# Side-chain choices in a minibinder against an Rrf2 family protein

A glycine gave this site its character: sitting in an exposed helix between an arginine and a tyrosine, it left a patch of bare backbone open to a partner. The target was an Rrf2 family protein from Bacillota, and the binder was a 77-residue minibinder that met it with two helices.

Target sequence: MQLNRTTDYVVRIVYFLSNENRIFTSEEISEAIGCSRGYVISILRKLSKEGLVEVIRGVKGGFRLKKRPDAISLFDVIKIMEDTICINQCLNEEENCNLKATDYCPVRRFYLSLQEQIESELKHMTFEMLRKSGGGADRIF

Starting binder: GKPPMTDAAIAAHERRQNDALLRVEARARERARRRRGGEEDEEEDIRAYRDDEFFDELFEEADRNIDEFDRRRRYNQ

Backbone model:
Amino acid sequence: MQLNRTTDYVVRIVYFLSNENRIFTSEEISEAIGCSRGYVISILRKLSKEGLVEVIRGVKGGFRLKKRPDAISLFDVIKIMEDTICINQCLNEEENCNLKATDYCPVRRFYLSLQEQIESELKHMTFEMLRKSGGGADRIF
Amino acid sequence: GKPPMTDAAIAAHERRQNDALLRVEARARERARRRRGGEEDEEEDIRAYRDDEFFDELFEEADRNIDEFDRRRRYNQ
């Protein structure tokens, strides 16, 4: 499984927002992440449409997390940005009409089991847990 | 899943978003200048153009660019 570059930026943005409960401008986020302001805006808009980020309008406006960090998992973020998180193409396909081509259940069953383990680990890793593993006082940038 | 998006496609999307941001910012600064009666105010131009119209325009451009980026991905299948 290979995550796209945008997903890496999105995870970093959510992590940055999770360290303080305040409103951040796109300029602040762009500077902290090292990503252009336009690209940051695109990501924040997508996160806002998915209910993870709140937009605060006005001259003192900006962006902040809409959910507590303990309610946002890595799975939540990755799933928004990736069409699929399957480790193998065969897990993503419907069964072929070709006779019994998929009858070797032990290999497919192992891949399905591995896939479930990966998803479970991602679902249990919250941004609160990530923040605490970073030492609490450390800045991510 | 799908093949990873190319670096070129990502860069083009980033450029479109940055260009849109510049246009929206320019319009917001001009609105602020007109409220002052055309008088220049460099500090005001730096501080105050994040009105509701700015955010509406910003997100309309962002949504358009996201839709275009997603359409290009689907078309290339």

All structures and binding outcomes described here were computed, and none was measured. Each trial mutated the template, meaning the best design up to that point, and mutations were carried forward only where stated.

## Trial 1: R50→Y

Binder R50, in a loop, formed a salt bridge with target E27 and a backbone-to-backbone hydrogen bond with target G58. The R50→Y variant was compared with the template, and its predicted binding was judged equivalent. Tyrosine gave up the salt bridge but kept the backbone bond, suggesting that the charge pair contributed little.

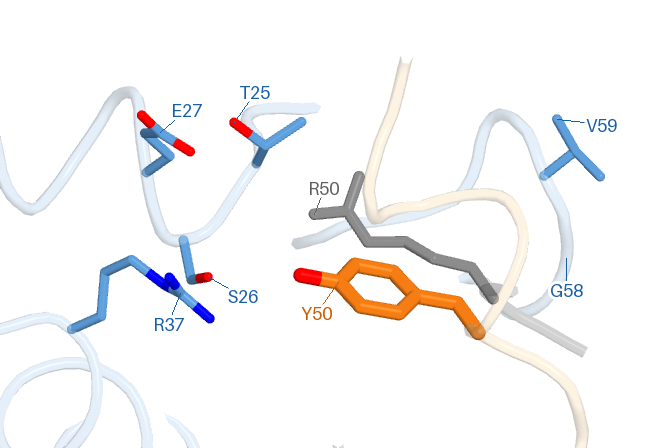
R50→Y near target E27, R37 and G58, with the old side chain in gray, the new one in orange and target residues in blue. Each close-up shows one of several predicted models, with close polar atoms joined by dashes; only those that persist from model to model count as bonds in the text.

## Trial 2: L21→E and D63→R

In the binder's first helix, L21 rested against target R37 and G38, while D63 in the second helix formed salt bridges with target R45 and K49. Relative to the template, the double mutant was predicted to bind worse.

No reliable pose emerged, so its contacts could not be read. Glutamate probably put charge where a nonpolar surface fitted, and arginine would have faced like charges. Either mutation could have caused the loss.

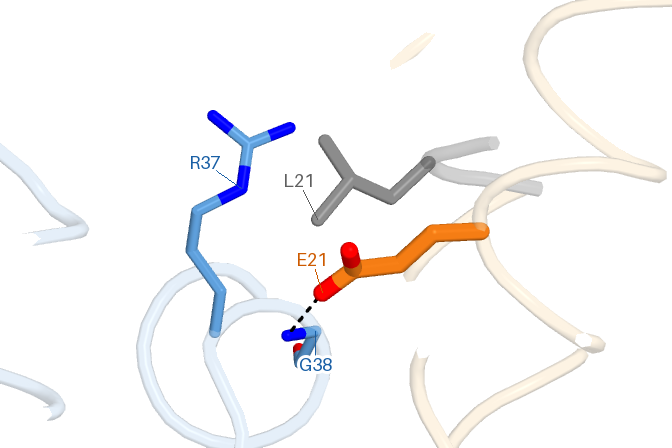
L21→E beside target R37 and G38.

## Trial 3: G1→Q

G1, at the binder's N-terminus, only grazed target N92. The G1→Q variant's modeled grip was no tighter or looser than the template's. Glutamine made a hydrogen bond to target Q89, but a bond from a flexible chain end competes with water and costs mobility, which may explain why it added nothing.

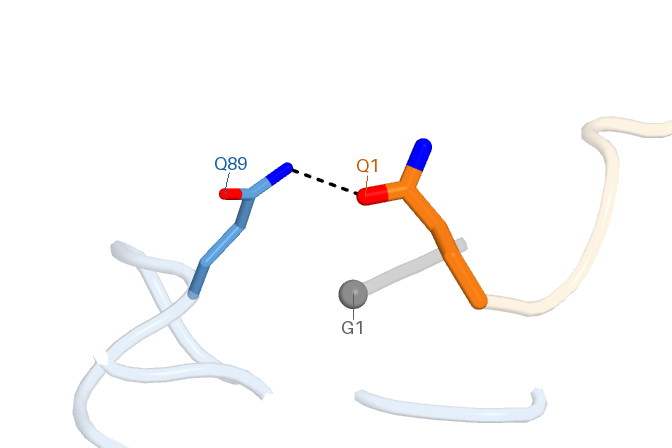
G1→Q near target Q89, with the old binder laid onto the new pose.

## Trial 4: L21→D and F55→E

Binder L21 covered target R37 and G38, and F55, in the second helix, lay against target V55 and R57. The modeling suggested that L21→D with F55→E loosened binding compared with the template.

The variant could not be placed with confidence. Both mutations exchanged a hydrophobic side chain for a carboxylate, which is costly to strip of water, and the nearby target arginines apparently did not compensate. The separate effects remained unknown.

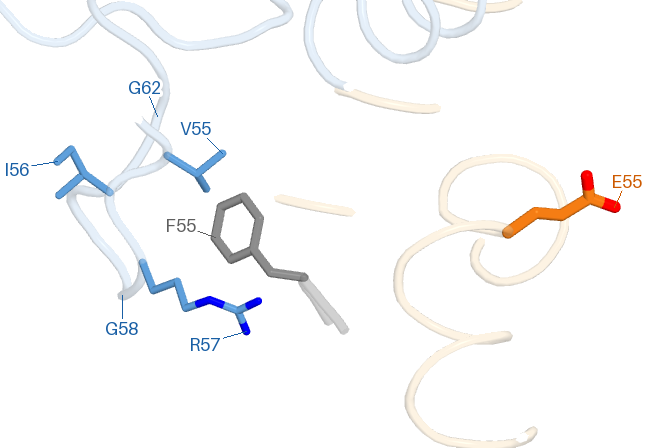
F55→E near target V55 and R57, with the variant laid onto the earlier design's pose.

## Trial 5: K2→A and H13→G

K2, in the binder's N-terminal loop, brushed target D83. H13, in the first helix, leaned on target Y39 and hydrogen-bonded to target S42. Predicted affinity after K2→A and H13→G stood below that of the template.

The pose was uncertain. H13→G seemed the likelier cause, since glycine removes the ring and tends to destabilize a helix, but it was not tested alone.

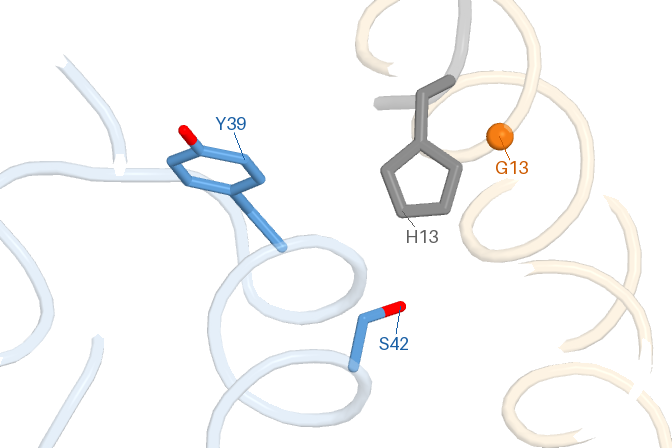
H13→G beside target Y39 and S42.

## Trial 6: N18→Q

From the binder's first helix, N18 hydrogen-bonded to target S36 and to the backbone of target G38. As I read the prediction, N18→Q was a non-event for binding.

The longer amide kept the G38 bond and lost the one to S36. Hydrogen bonds from binder H13 to target S42 and from binder E14 to target S36 also disappeared, as did the packing of binder F55 against target V55. The interface seemed able to spare these contacts.

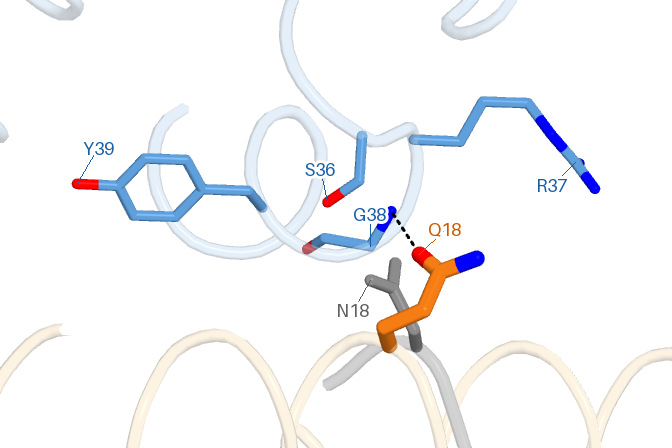
N18→Q alongside target S36, R37, G38 and Y39.

## Trial 7: L21→Q

Binder L21, which sat over target R37 and G38, was now mutated alone. When the L21→Q variant was weighed against the template, its computed binding was judged worse.

No dependable structure showed where the glutamine went. Because it is uncharged, the result pointed to a need for nonpolar surface over the target's glycine, a reading that also fitted the variants carrying glutamate or aspartate here.

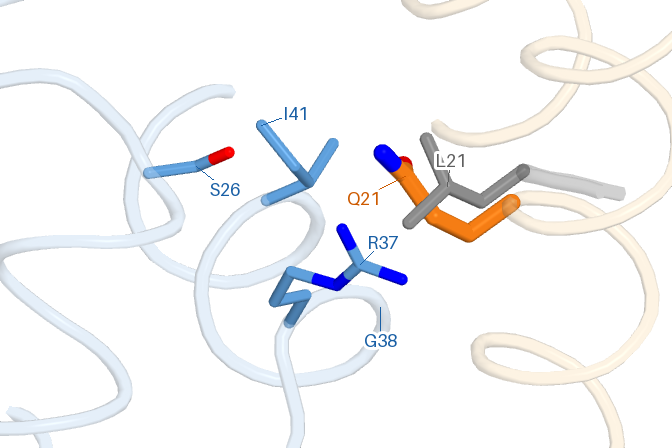
L21→Q among target S26, R37, G38 and I41.

## Trial 8: F59→Y

F59, in the binder's second helix, nestled against target R45, V55 and F63. Relative to the template, F59→Y was expected to bind worse.

The prediction gave no trustworthy pose. Tyrosine differs only by a hydroxyl, so a plausible explanation was that this largely nonpolar patch lacked either the room or a hydrogen-bond partner for it.

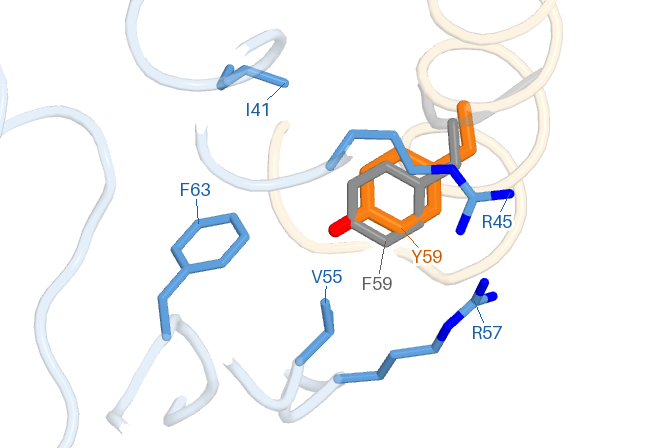
F59→Y with target I41, R45, V55 and F63.

## Trial 9: R50→K

Binder R50 paired with target E27 through its side chain and with target G58 through its backbone. The R50→K variant's predicted hold was neither firmer nor weaker than the template's. Despite its positive charge, lysine kept only the backbone bond, so the salt bridge again appeared dispensable.

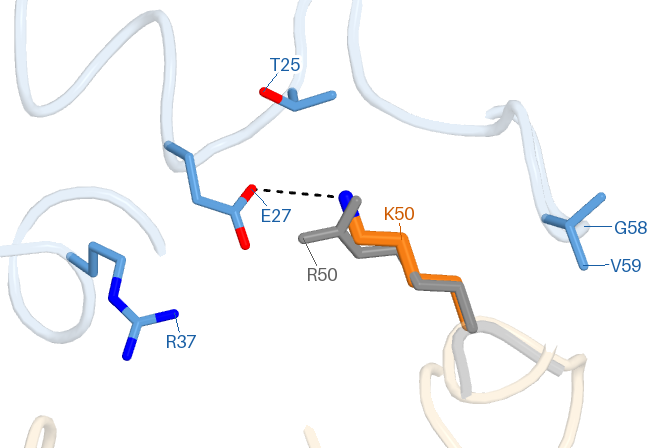
R50→K near target E27, R37 and G58.

## Trial 10: D56→R

D56, in the binder's second helix, made a salt bridge with target R57. The model suggested that D56→R weakened binding relative to the template. The complex was too uncertain to inspect, but reversing the charge presumably replaced attraction to R57 with repulsion.

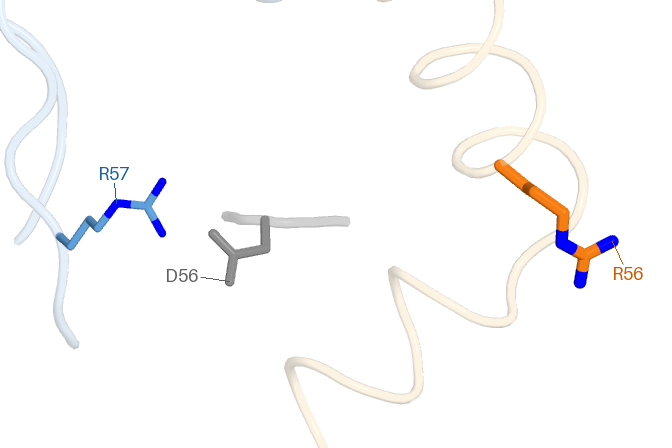
D56→R beside target R57, with the variant laid onto the earlier design's pose.

## Trial 11: K2→R and D52→T

Binder K2 made only glancing contact with target D83. Binder D52, early in the second helix, hydrogen-bonded through its backbone to target R57. After K2→R and D52→T, computed affinity fell below the template's.

No convincing pose was found, and the old contacts did not explain the loss, since threonine could offer the same backbone bond. Removing an acid near R57 or disturbing the start of the helix may have mattered, but K2→R could not be ruled out.

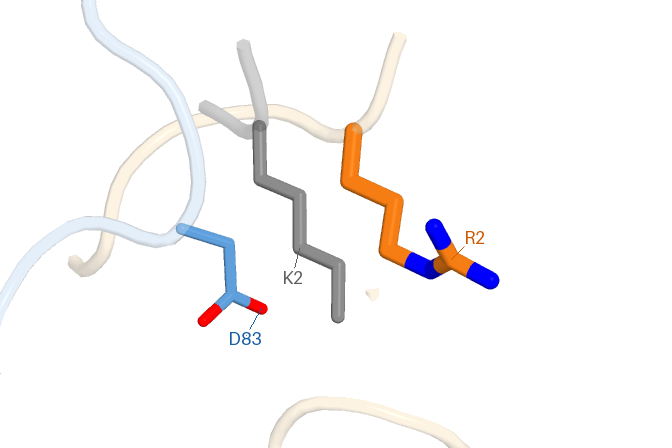
K2→R near target D83.

## Trial 12: E14→G

E14, in the binder's first helix, hydrogen-bonded to target S36 and lay against target Y39. To my eye, E14→G was neither a gain nor a loss for predicted binding.

Glycine only skimmed target S36, G38 and Y39, and the pose shifted. Binder I10, H13 and R47 gained packing against target R5, S42 and V59, respectively, while binder Q17, N18 and R50 gave up interactions with target S42, S36 and E27. These changes may have offset one another.

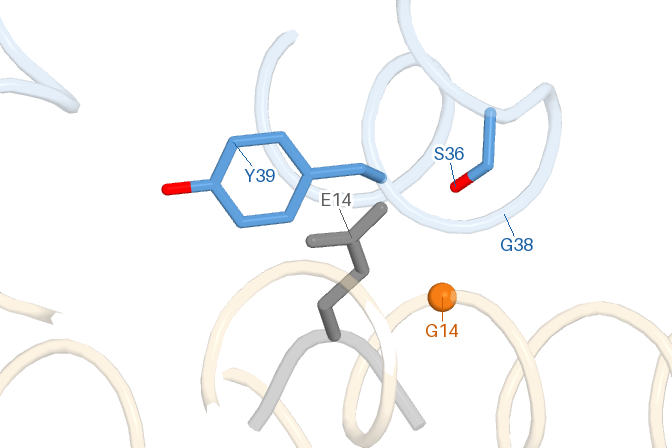
E14→G with target S36, G38 and Y39.

## Trial 13: I66→W

I66, in the binder's second helix, scarcely reached target S42 and R45. The I66→W variant was assessed against the template, and its predicted binding was judged far better.

Tryptophan packed against target S42, I43, K46 and M81 and hydrogen-bonded to the backbone of S42. The large indole, a nonpolar ring system with an NH donor, probably filled space that isoleucine had left open. Elsewhere, binder Q17 lost its bond to target S42, binder F55 came off target V55, and binder E25 no longer sat close to the like charge of target E27. This variant became the template.

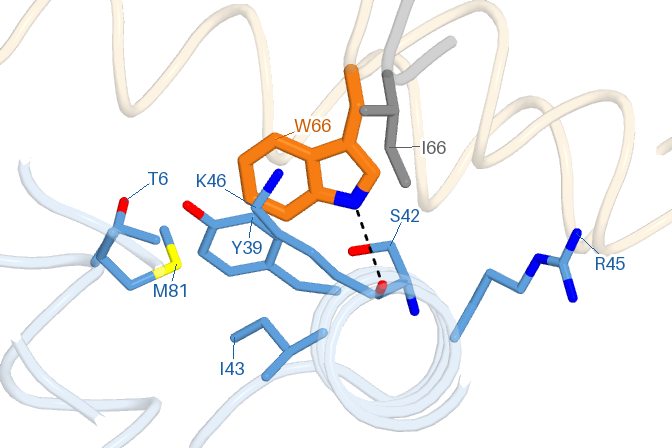
I66→W among target S42, I43, K46 and M81.

## Trial 14: E14→L and A48→Y

In the new template, binder E14 rested on target Y39, and A48, in a binder loop, lightly touched target V59. Relative to that template, E14→L with A48→Y was predicted to bind far worse.

Leucine found no stable contact, and tyrosine still only grazed V59. The pose shifted, and binder K2, H13 and Q17 lost their packing against target D83, Y39 and S42, respectively. Binder R50, F55 and A62 gained contact with target G61, V55 and I41, apparently too little to make up for a less well seated first helix. Glycine had been tolerated at position 14, so losing glutamate seemed an incomplete explanation, and neither mutation could be singled out.

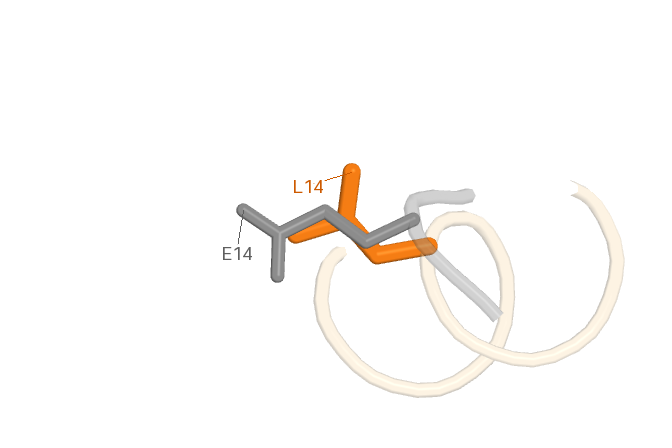
E14→L, with the old binder laid onto the new pose and no target residue close enough to draw.

## Trial 15: A62→Q

A62, one helical turn from W66 in the binder, sat against target S42 and R45. The A62→Q variant's modeled grip was far tighter than the template's.

Glutamine stayed against S42 and hydrogen-bonded to the backbone of target G38 and S42. Binder N18 traded its hydrogen bond to target S36 for packing against S36 and G38, and binder W66 reached target Y39, while binder K2 and H13 lost their packing against target D83 and Y39. The longer side chain probably closed a gap that alanine could not span, although this trial did not separate filling space from hydrogen bonding. A62→Q joined I66→W in the template.

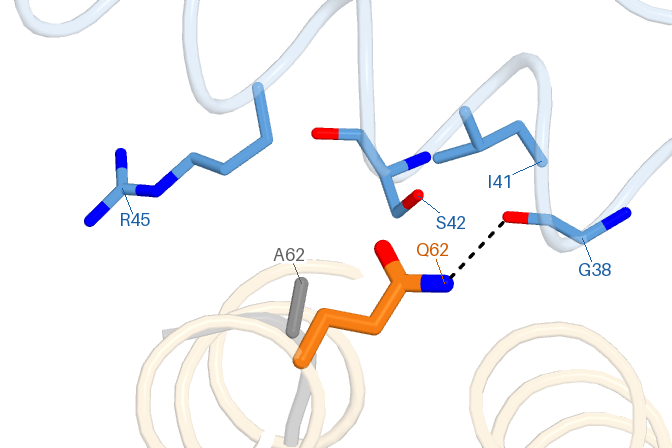
A62→Q beside target G38, I41, S42 and R45.

## Trial 16: R50→W

Binder R50 still bridged to target E27 and bonded to the backbone of target G58, but it also lay near the positive charge of target R37. The modeled complex suggested that R50→W left binding unchanged from the template.

Tryptophan kept only the backbone bond, reinforcing the view that this side chain mattered little. Binder D56 also lost its salt bridge with target R57, so breaking that pair seemed easier to tolerate than reversing its charge.

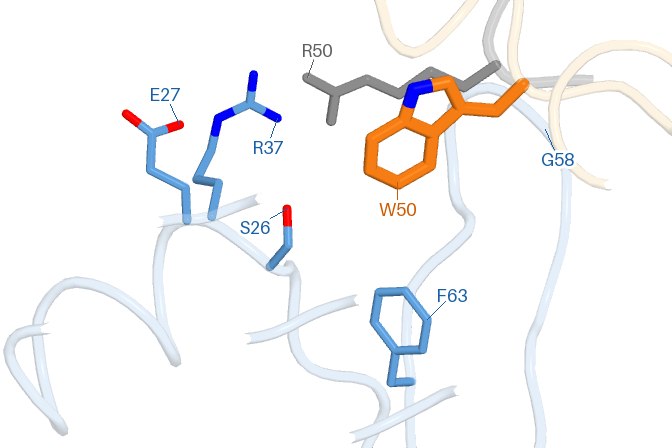
R50→W near target E27, R37, G58 and F63.

## Trial 17: F55→W and R73→Y

Binder F55 lay against target R57. At the far end of the second helix, binder R73 hydrogen-bonded to the backbone of target M81 and formed a salt bridge with target D83. Predicted affinity after F55→W and R73→Y stood above that of the template.

Tryptophan spanned target R57 and F63, whereas tyrosine hardly touched D83. Binder M5 and H13 gained packing against target N4 and Y39, and binder E14 bonded to the backbone of target S36. Binder R50 lost its backbone bond to target G58, and binder W66 its contact with target T6. The broader ring at position 55 was a plausible contributor, but the gain could be assigned only to the pair. Both mutations were carried forward.

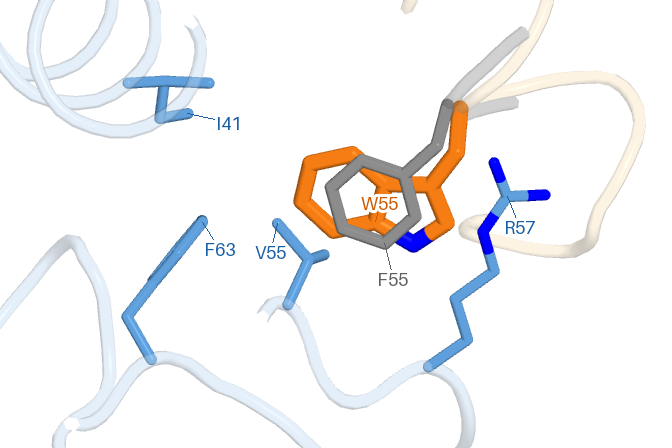
F55→W with target I41, V55, R57 and F63.

## Trial 18: W55→Y

Binder W55 covered target R57 and F63. On my reading of the model, W55→Y made no difference to binding, and the template kept tryptophan.

Tyrosine stayed against R57 but lost F63, and binder R74 lost a hydrogen bond to the backbone of target M81. An aromatic face against the arginine seemed sufficient, which argued against crediting the previous gain to the F63 contact.

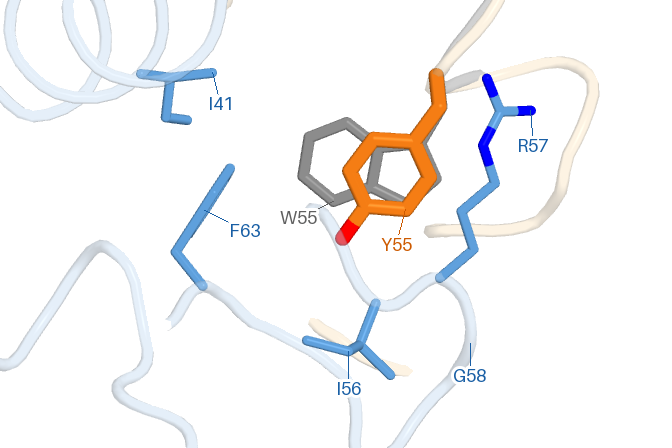
W55→Y near target I41, R57 and F63.

## Trial 19: Q62→L

Binder Q62 packed against target S42 and hydrogen-bonded to the backbone of target G38 and S42. Set against the template, the Q62→L variant was judged equivalent in predicted binding, so glutamine stayed.

Leucine replaced those hydrogen bonds with packing against target I41 and S42. Binder I10 gained contact with target N4, binder E14 exchanged its bond to the target S36 backbone for a salt bridge with target R5, and binder W66 lost a hydrogen bond to target S42. Since a polar and a nonpolar side chain served equally well, size and fit probably mattered most at position 62.

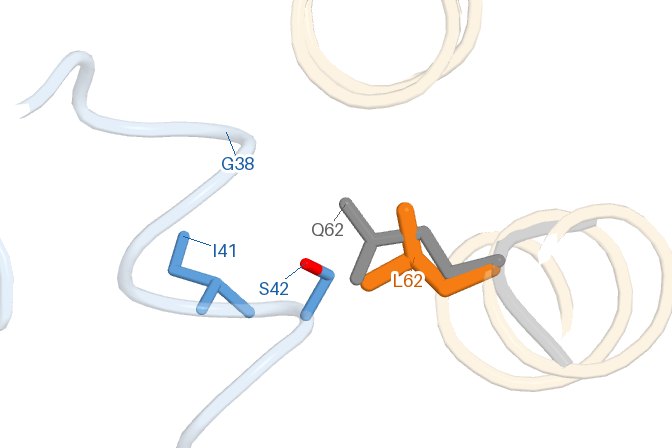
Q62→L beside target G38, I41 and S42.

## The final design and what the target favored

The best design came from trial 17 and carried F55→W, A62→Q, I66→W and R73→Y. It was predicted to bind far better than the starting binder, with a confidently modeled interface.

Final binder: GKPPMTDAAIAAHERRQNDALLRVEARARERARRRRGGEEDEEEDIRAYRDDEFWDELFEEQDRNWDEFDRRYRYNQ

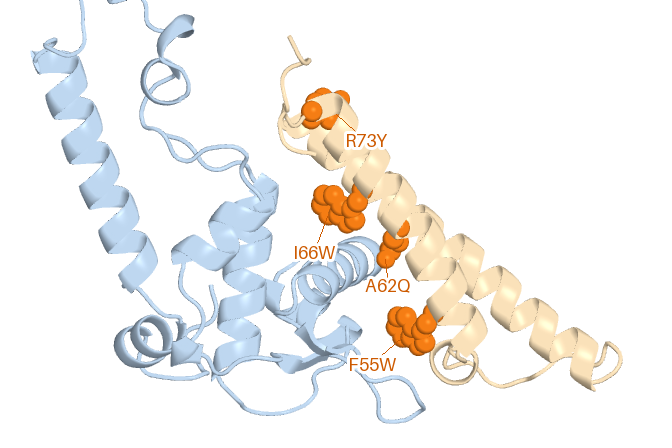
The whole final complex, with the target in pale blue, the binder in pale orange and side chains that differ from the start as orange spheres.

The predictions favored close coverage of the target helix running from R37 to K49. The largest gains came from tryptophan at binder position 66, reaching target S42, K46 and M81, and from glutamine in place of alanine at 62, where leucine did as well. Leucine was preferred at binder position 21, over target G38, and phenylalanine at 59, against target R45 and V55. Binder position 55 suited an aromatic ring against target R57, either tryptophan or tyrosine.

Around this core, the favored designs kept acids facing basic residues: binder D52 and D56 at target R57, and binder D63 at target R45 and K49. Binder position 50 accepted varied side chains, and positions 1 and 18 tolerated glutamine, all without predicted benefit.

The predictions disfavored a polar side chain at binder position 21, an added hydroxyl at 59 and a positive charge at 56. Binder H13→G, D52→T, F55→E and D63→R, along with the combination of E14→L and A48→Y, also warranted caution, although the evidence against them came only from double mutants.